Side-chain replacements in a minibinder against a Martelella WYL domain-containing protein

A phenylalanine near the N-terminus of the target, a WYL domain-containing protein from Martelella, lies where both helices of a 73-residue minibinder meet its surface. Nothing here is measured: the structures are modelled, and each effect comes from comparing computed assessments of the interface.

Target sequence: MTTFFQTMRLLWIDAAVQSEQALLRRADICQTFDISISQAALDLRQFQTAFPGRLEYDRSAKGYRAAAQSMPSFPECEPATIRTSTASIAIAKKRLDRAKGGAA

Starting binder sequence: MSKKRSKAKRKLLKEASKPIDNLSKVFDQEIEKIEKKAKTKKSKKKAKKIIKALRKSQKYMNITVEFALLLAN

Predicted complex (target, then binder):
């Protein structure tokens, strides 16, 4: 069962690896969405389960790249636009969570 | 098969409607703040660019729902 916000993080991953010269690390996910390294690892595992062969791990750079000849789920959309839009929605979510009093 | 997918889509849209509505209100409130703050011709031009980006982000919530359908398969 995947929440709307987890889905949004996976969409961000899909776009992030399709940017030019992109190298995606778990830390990048943590920094963007303010989640634990464990949750970022779970997001990557779930992404790879849903889209086998779309990511390749680069052992030298210690991060993920888009596999050769892979395509993003929404090729009609610019990856940079998806990436920045999902990150902006994450910021809005944080504001909602603080407004609900969950920050304490 | 096709009936199961249609039911799953309807459930996803229903579950996503609350967070989308709440998030859209946050964007609308931020846009309102930016509009009120911009008083000069120069600052209004900057505000217009920022508002365009925020509106685009609002539209991309629908793409997240479409992505959820892909993940469900």
């Amino acid at each position: 069962m995947t929440t709307f916000f987890q889905t949004m993080r996976l969409l961000w991953i899909d776009a992030a690896v399709q940017s030019e010269q992109a190298l995606l690390r778990r830390a990048d996910i943590c920094q963007t969405f303010d989640i634990s390294i464990s949750q970022a690892a779970l997001d990557l595992r779930q992404f790879q389960t849903a889209f086998p062969g779309r990511l390749e791990y680069d052992r030298s750079a210690k991060g993920y790249r888009a596999a050769a000849q892979s395509m993003p789920s929404f090729p009609e959309c610019e990856p940079a636009t998806i990436r920045t839009s999902t990150a902006s929605i994450a910021i809005a979510k944080k504001r909602l969570d603080r407004a609900k009093g969950g920050a304490a | 098969m096709s009936k199961k997918r249609s039911k799953a889509k309807r459930k996803l849209l229903k579950e996503a409607s609350k967070p989308i509505d709440n998030l859209s209100k946050v964007f609308d409130q931020e846009i309102e703040k930016i509009e009120k703050k911009a008083k000069t011709k120069k600052s209004k031009k900057k505000a217009k660019k920022i508002i365009k980006a925020l509106r685009k982000s609002q539209k991309y919530m629908n793409i997240t729902v479409e992505f959820a359908l892909l993940l469900a398969n």

That phenylalanine is target Phe4. Binder helix 1 runs from it toward target Arg95 and Leu96, while helix 2 passes target Thr81 and Ser85 and reaches Phe51 and Phe74. Each mutant is made from, and compared with, the best design so far, called the incumbent.

The first mutant, L23M, alters a helix 1 leucine that rests against target Phe5, Ile89, Ala92 and Lys93. Predicted affinity falls. The methionine reaches target Leu96 but gives up Ile89, suggesting that branched leucine fills this largely hydrophobic patch better than a flexible, unbranched chain.

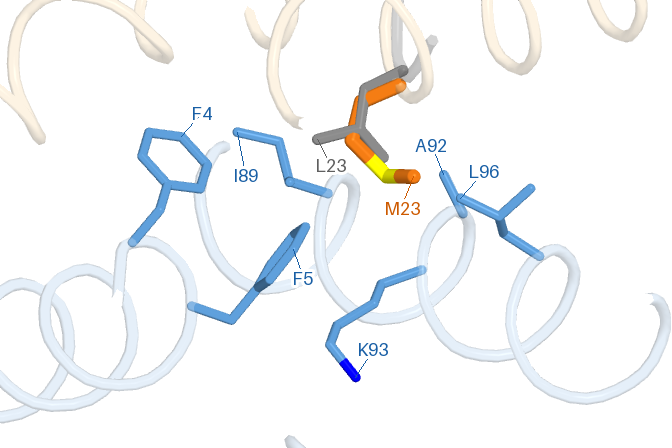
L23M beside target Phe5, Ile89, Ala92, Lys93 and Leu96, with the old side chain gray, the new one orange and target residues blue. Throughout, dashed lines are the polar contacts of just the one model drawn; some don't hold up in repeat predictions, and the text doesn't count them.

In A16I/I63L/T64D, the original alanine touches target Phe4, the isoleucine Phe74, and the threonine Phe4, Thr7 and Met8. Predicted affinity is much lower, and the binder has no reliable placement. Burying a charged aspartate against nonpolar side chains is a plausible cause, though the three effects cannot be separated.

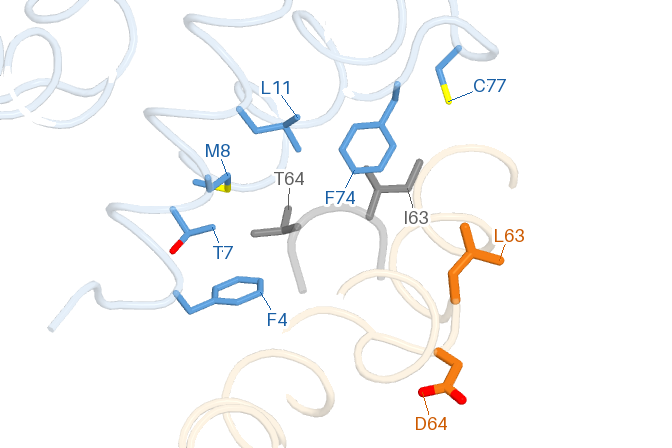
T64D and I63L, overlaid on the earlier pose, near target Phe4, Thr7, Met8 and Phe74.

E30I replaces the helix 1 glutamate that forms a salt bridge with target Arg95. Predicted affinity drops sharply, and the model no longer settles on a binding mode. Isoleucine cannot pair with arginine, so the charge pair probably helps fix this end of the helix.

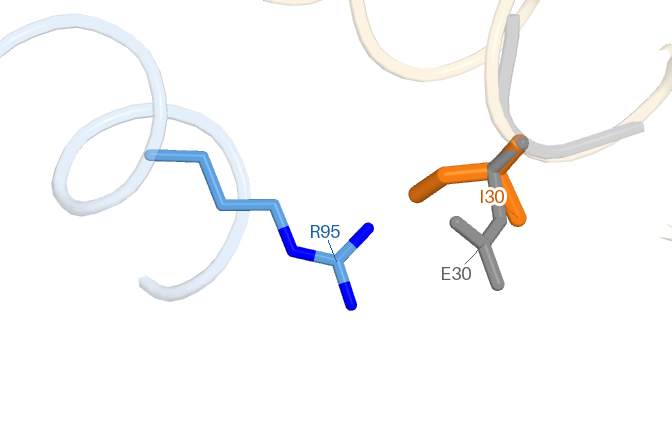
E30I, overlaid on the earlier pose, beside target Arg95.

T64I changes only the helix 2 threonine lying against target Phe4, Thr7 and Met8. Predicted affinity rises, and this mutant becomes the incumbent. Isoleucine keeps the same partners, and binder Leu70 now meets target Phe74. The replacement preserves branching at the beta carbon while removing a hydroxyl, which likely suits these mostly nonpolar surroundings.

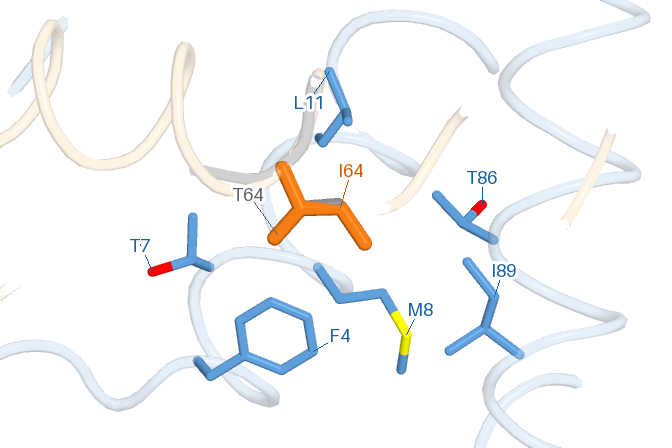
T64I among target Phe4, Thr7, Met8 and Leu11.

Near the end of helix 2, F67L exchanges a ring that contacts target Thr7, Leu10, Leu11, Phe51, Ser73 and Phe74. The result is a large fall in predicted affinity, with no dependable model of the complex. With nothing else changed, the smaller leucine may leave this broad hydrophobic site underfilled.

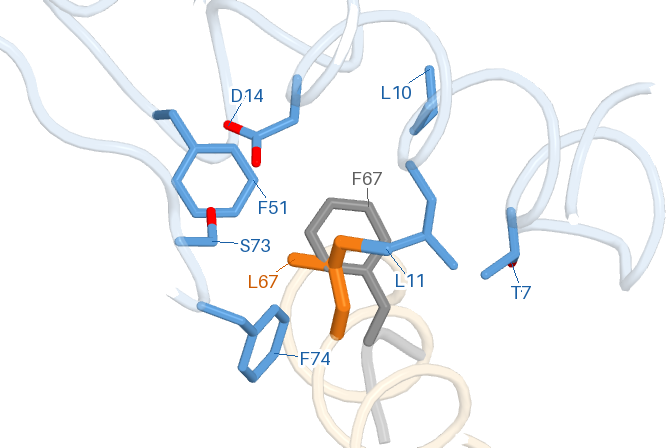
F67L near target Thr7, Leu10, Leu11, Phe51 and Phe74.

F27W enlarges the helix 1 aromatic residue that covers target Ser88, Ile89 and Ala92. Predicted affinity is far lower. Tryptophan touches the same residues, but binder Met61 loses target Ile89, so the larger ring may disturb the packing beside it.

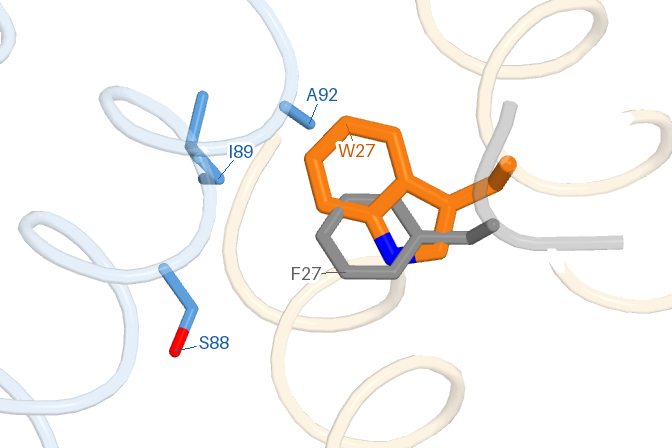
F27W against target Ser88, Ile89 and Ala92.

E15K reverses the charge of a helix 1 residue that only grazes target Met1. Predicted affinity is essentially unchanged, and the incumbent stays. Lysine makes the same marginal contact, as expected of a peripheral position with no charged partner on the target.

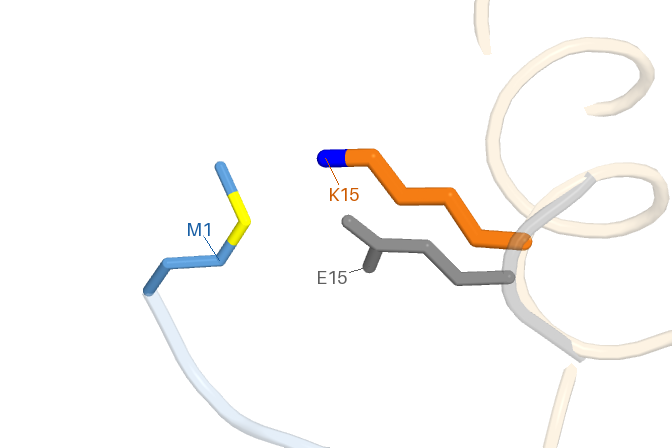
E15K near target Met1.

K56P/I63L/I64L alters three helix 2 residues: the lysine touches target Thr81, Ile63 touches Phe74, and Ile64 touches Phe4, Thr7 and Met8. Predicted affinity falls steeply, and the binder shifts. Pro56 now meets target Ile89, and the leucines add Cys77 and Leu11, while binder Ala16, Pro19 and Asn22 lose contacts. Proline lacks a backbone amide hydrogen and may distort the helix, but its effect is not isolated.

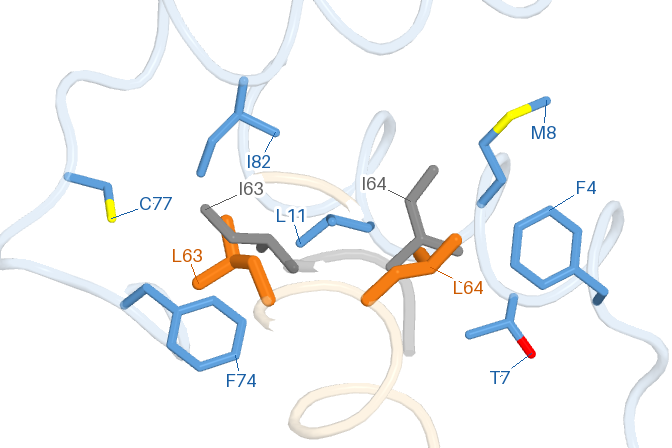
I64L and I63L near target Phe4, Met8, Leu11, Phe74 and Cys77.

E15Q/F67L/A68Q combines replacements at the glutamate skirting target Met1, the phenylalanine in the site around Leu10, Phe51 and Phe74, and a helix 2 alanine just within reach of Thr7. Predicted affinity holds roughly level, so the incumbent stands. Gln15 has no persistent contact, and Leu67 keeps the ring's partners except target Ser73. Gln68 lies against target Phe4 and Thr7 and hydrogen-bonds to the Thr2 backbone. Since F67L alone is so costly, the glutamines appear to compensate, most plausibly through these new contacts.

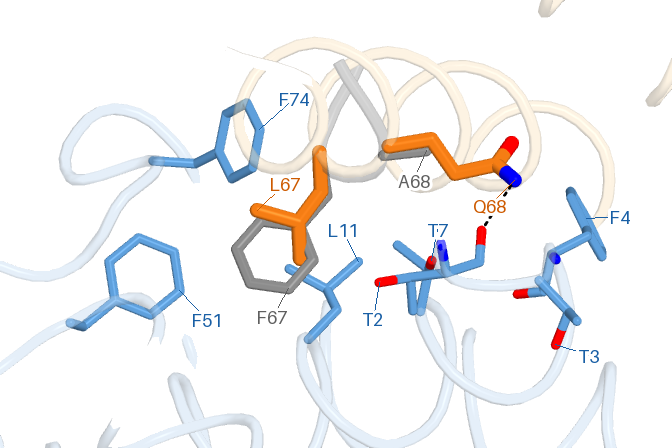
F67L and A68Q near target Thr2, Phe4, Thr7, Phe51 and Phe74.

E15D/I64M/A68P again alters the binder residues at the fringes of target Met1 and Thr7, along with the isoleucine against Phe4, Thr7 and Met8. Predicted affinity is greatly reduced, and the binder's position becomes uncertain. Proline may disrupt helix 2, or methionine may fit less well than isoleucine; this mutant cannot apportion the loss.

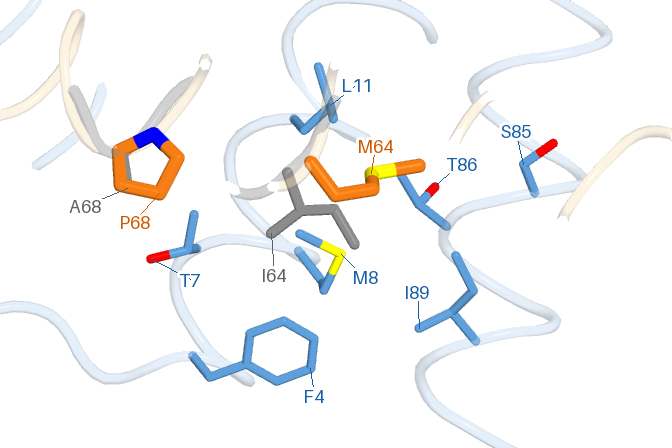
I64M and A68P, overlaid on the earlier pose, near target Phe4, Thr7 and Met8.

In N22D/L54Y/K56Q, the helix 1 asparagine contacts target Leu96. On helix 2, the leucine has no lasting target contact and the lysine touches Thr81. Predicted affinity is higher, and all three replacements pass into the incumbent. The altered positions keep their contacts, with Tyr54 still making none. Elsewhere, binder Glu30 adds packing against target Arg95 and binder Tyr60 reaches Cys77. A less positive binder may suit the basic stretch around target Arg95, but no single replacement can be credited.

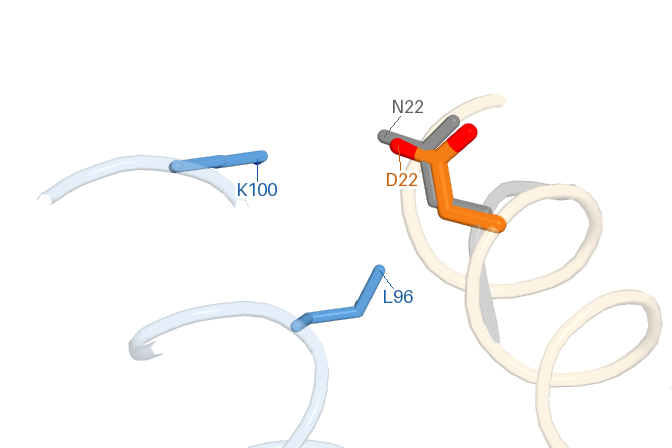
N22D near target Leu96 and Lys100.

L71V shortens a leucine at the end of helix 2 that lies against target Thr7, Leu10 and Phe51. There is little change in predicted affinity, and leucine is retained. Valine trades target Thr7 for Thr2 and Ala50, while binder Leu70 gains Phe51, so this edge seems able to repack around a smaller hydrophobic residue.

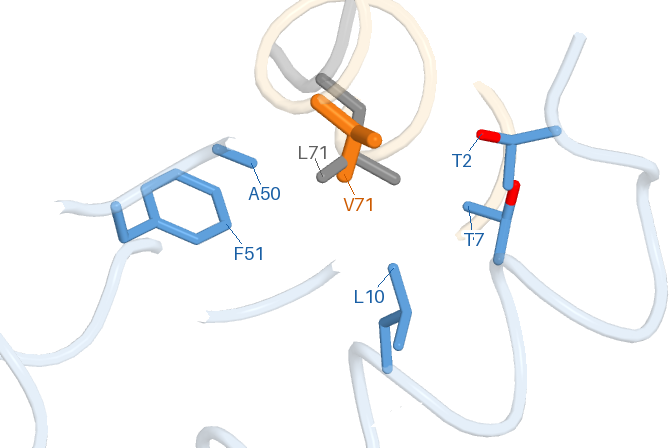
L71V among target Thr2, Thr7, Leu10, Ala50 and Phe51.

S57E places a longer, charged residue where a helix 2 serine meets target Ser85. Predicted affinity falls markedly. Glutamate gains a hydrogen bond to target Ser88, but binder Phe27 loses that residue, Gln56 loses Thr81 and Tyr60 loses Cys77. The extra bulk probably displaces neighbouring contacts worth more than the new bond.

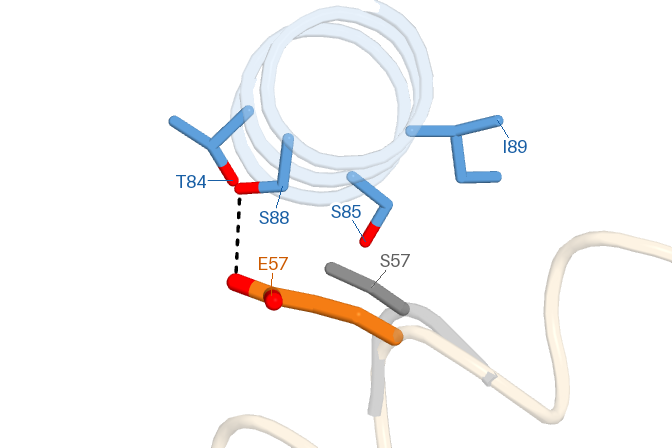
S57E beside target Ser85 and Ser88.

S57W puts tryptophan in place of the same serine opposite target Ser85. Again predicted affinity is much lower. The ring loses Ser85 and only brushes target Ile89. That both a charged and an aromatic replacement are costly points to limited room here.

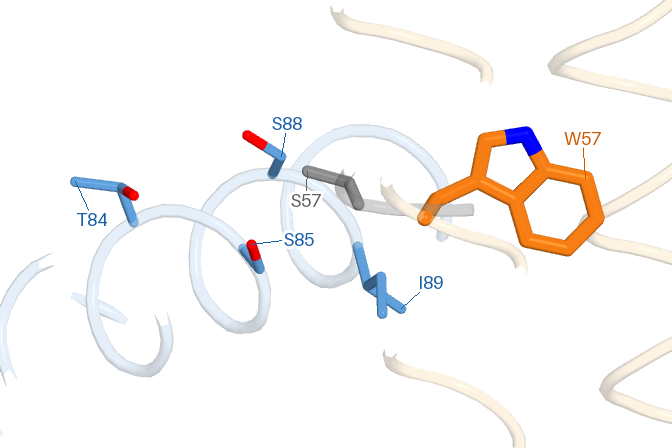
S57W near target Ser85, Ser88 and Ile89.

F27E substitutes an acid for the helix 1 ring over target Ser88, Ile89 and Ala92. Predicted affinity is lower. Glutamate retains only Ala92, presumably leaving nonpolar surface uncovered. Taken with F27W, this suggests that both the size and the hydrophobicity of phenylalanine matter.

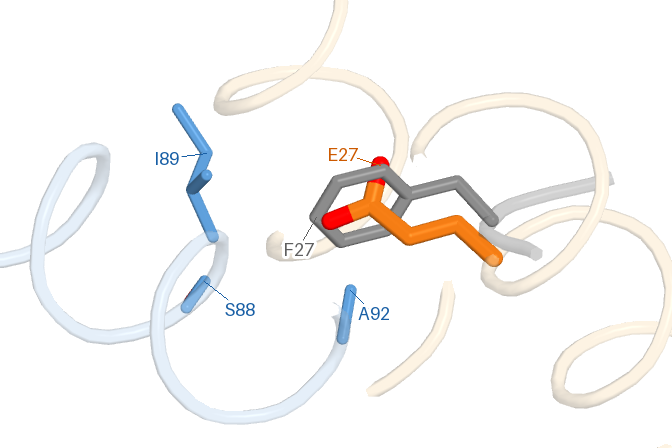
F27E near target Ser88, Ile89 and Ala92.

L12F changes a leucine early in helix 1 that makes no consistent contact with the target. Predicted affinity rises, making this mutant the incumbent. The ring reaches target Met1, Thr3 and Phe4. This added coverage of the target's N-terminus apparently outweighs the contacts lost between binder Pro19 and target Phe4 and between binder Val26 and target Arg95.

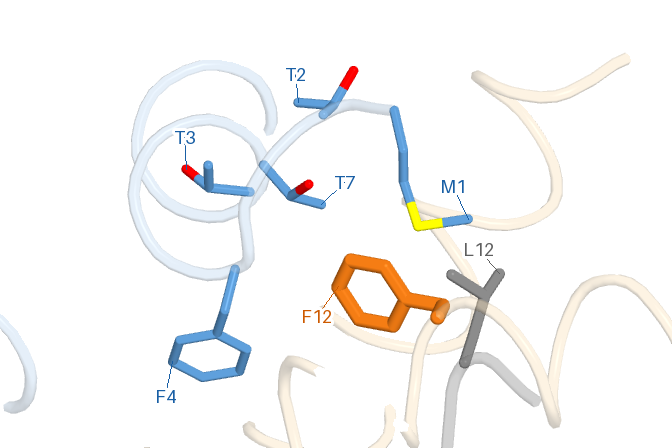
L12F against target Met1, Thr3 and Phe4.

The best design overall is therefore L12F/N22D/L54Y/K56Q/T64I. Its interface is modelled with confidence, and its predicted affinity is much higher than that of the starting binder.

Final binder sequence: MSKKRSKAKRKFLKEASKPIDDLSKVFDQEIEKIEKKAKTKKSKKKAKKIIKAYRQSQKYMNIIVEFALLLAN

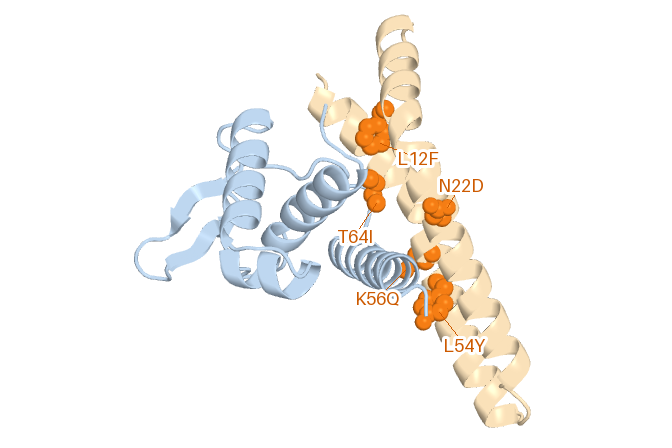
The final complex, with the target pale blue, the binder pale orange and side chains that differ from the start as orange spheres.

For this target, the predictions favor well-fitted hydrophobic side chains along both binder helices. Around target Phe4, they favor phenylalanine at binder position 12 and isoleucine at 64. Over target Ile89 and Ala92, they prefer leucine at 23 and phenylalanine at 27. The site around target Leu10, Phe51 and Phe74 suits phenylalanine at 67, with leucine tolerated only alongside glutamines at 15 and 68. Binder position 30 is best left acidic to pair with target Arg95, and position 57 small where it faces Ser85. Binder Asp22, Tyr54 and Gln56 are favored as a set, while position 15 accepts either charge and 71 accepts leucine or valine.

The predictions argue against removing the salt bridge, adding bulk at binder position 57, and placing a larger ring or an acid at 27. Prolines within helix 2 and aspartate at 64 are also suspect, although each appears only in combination with other replacements.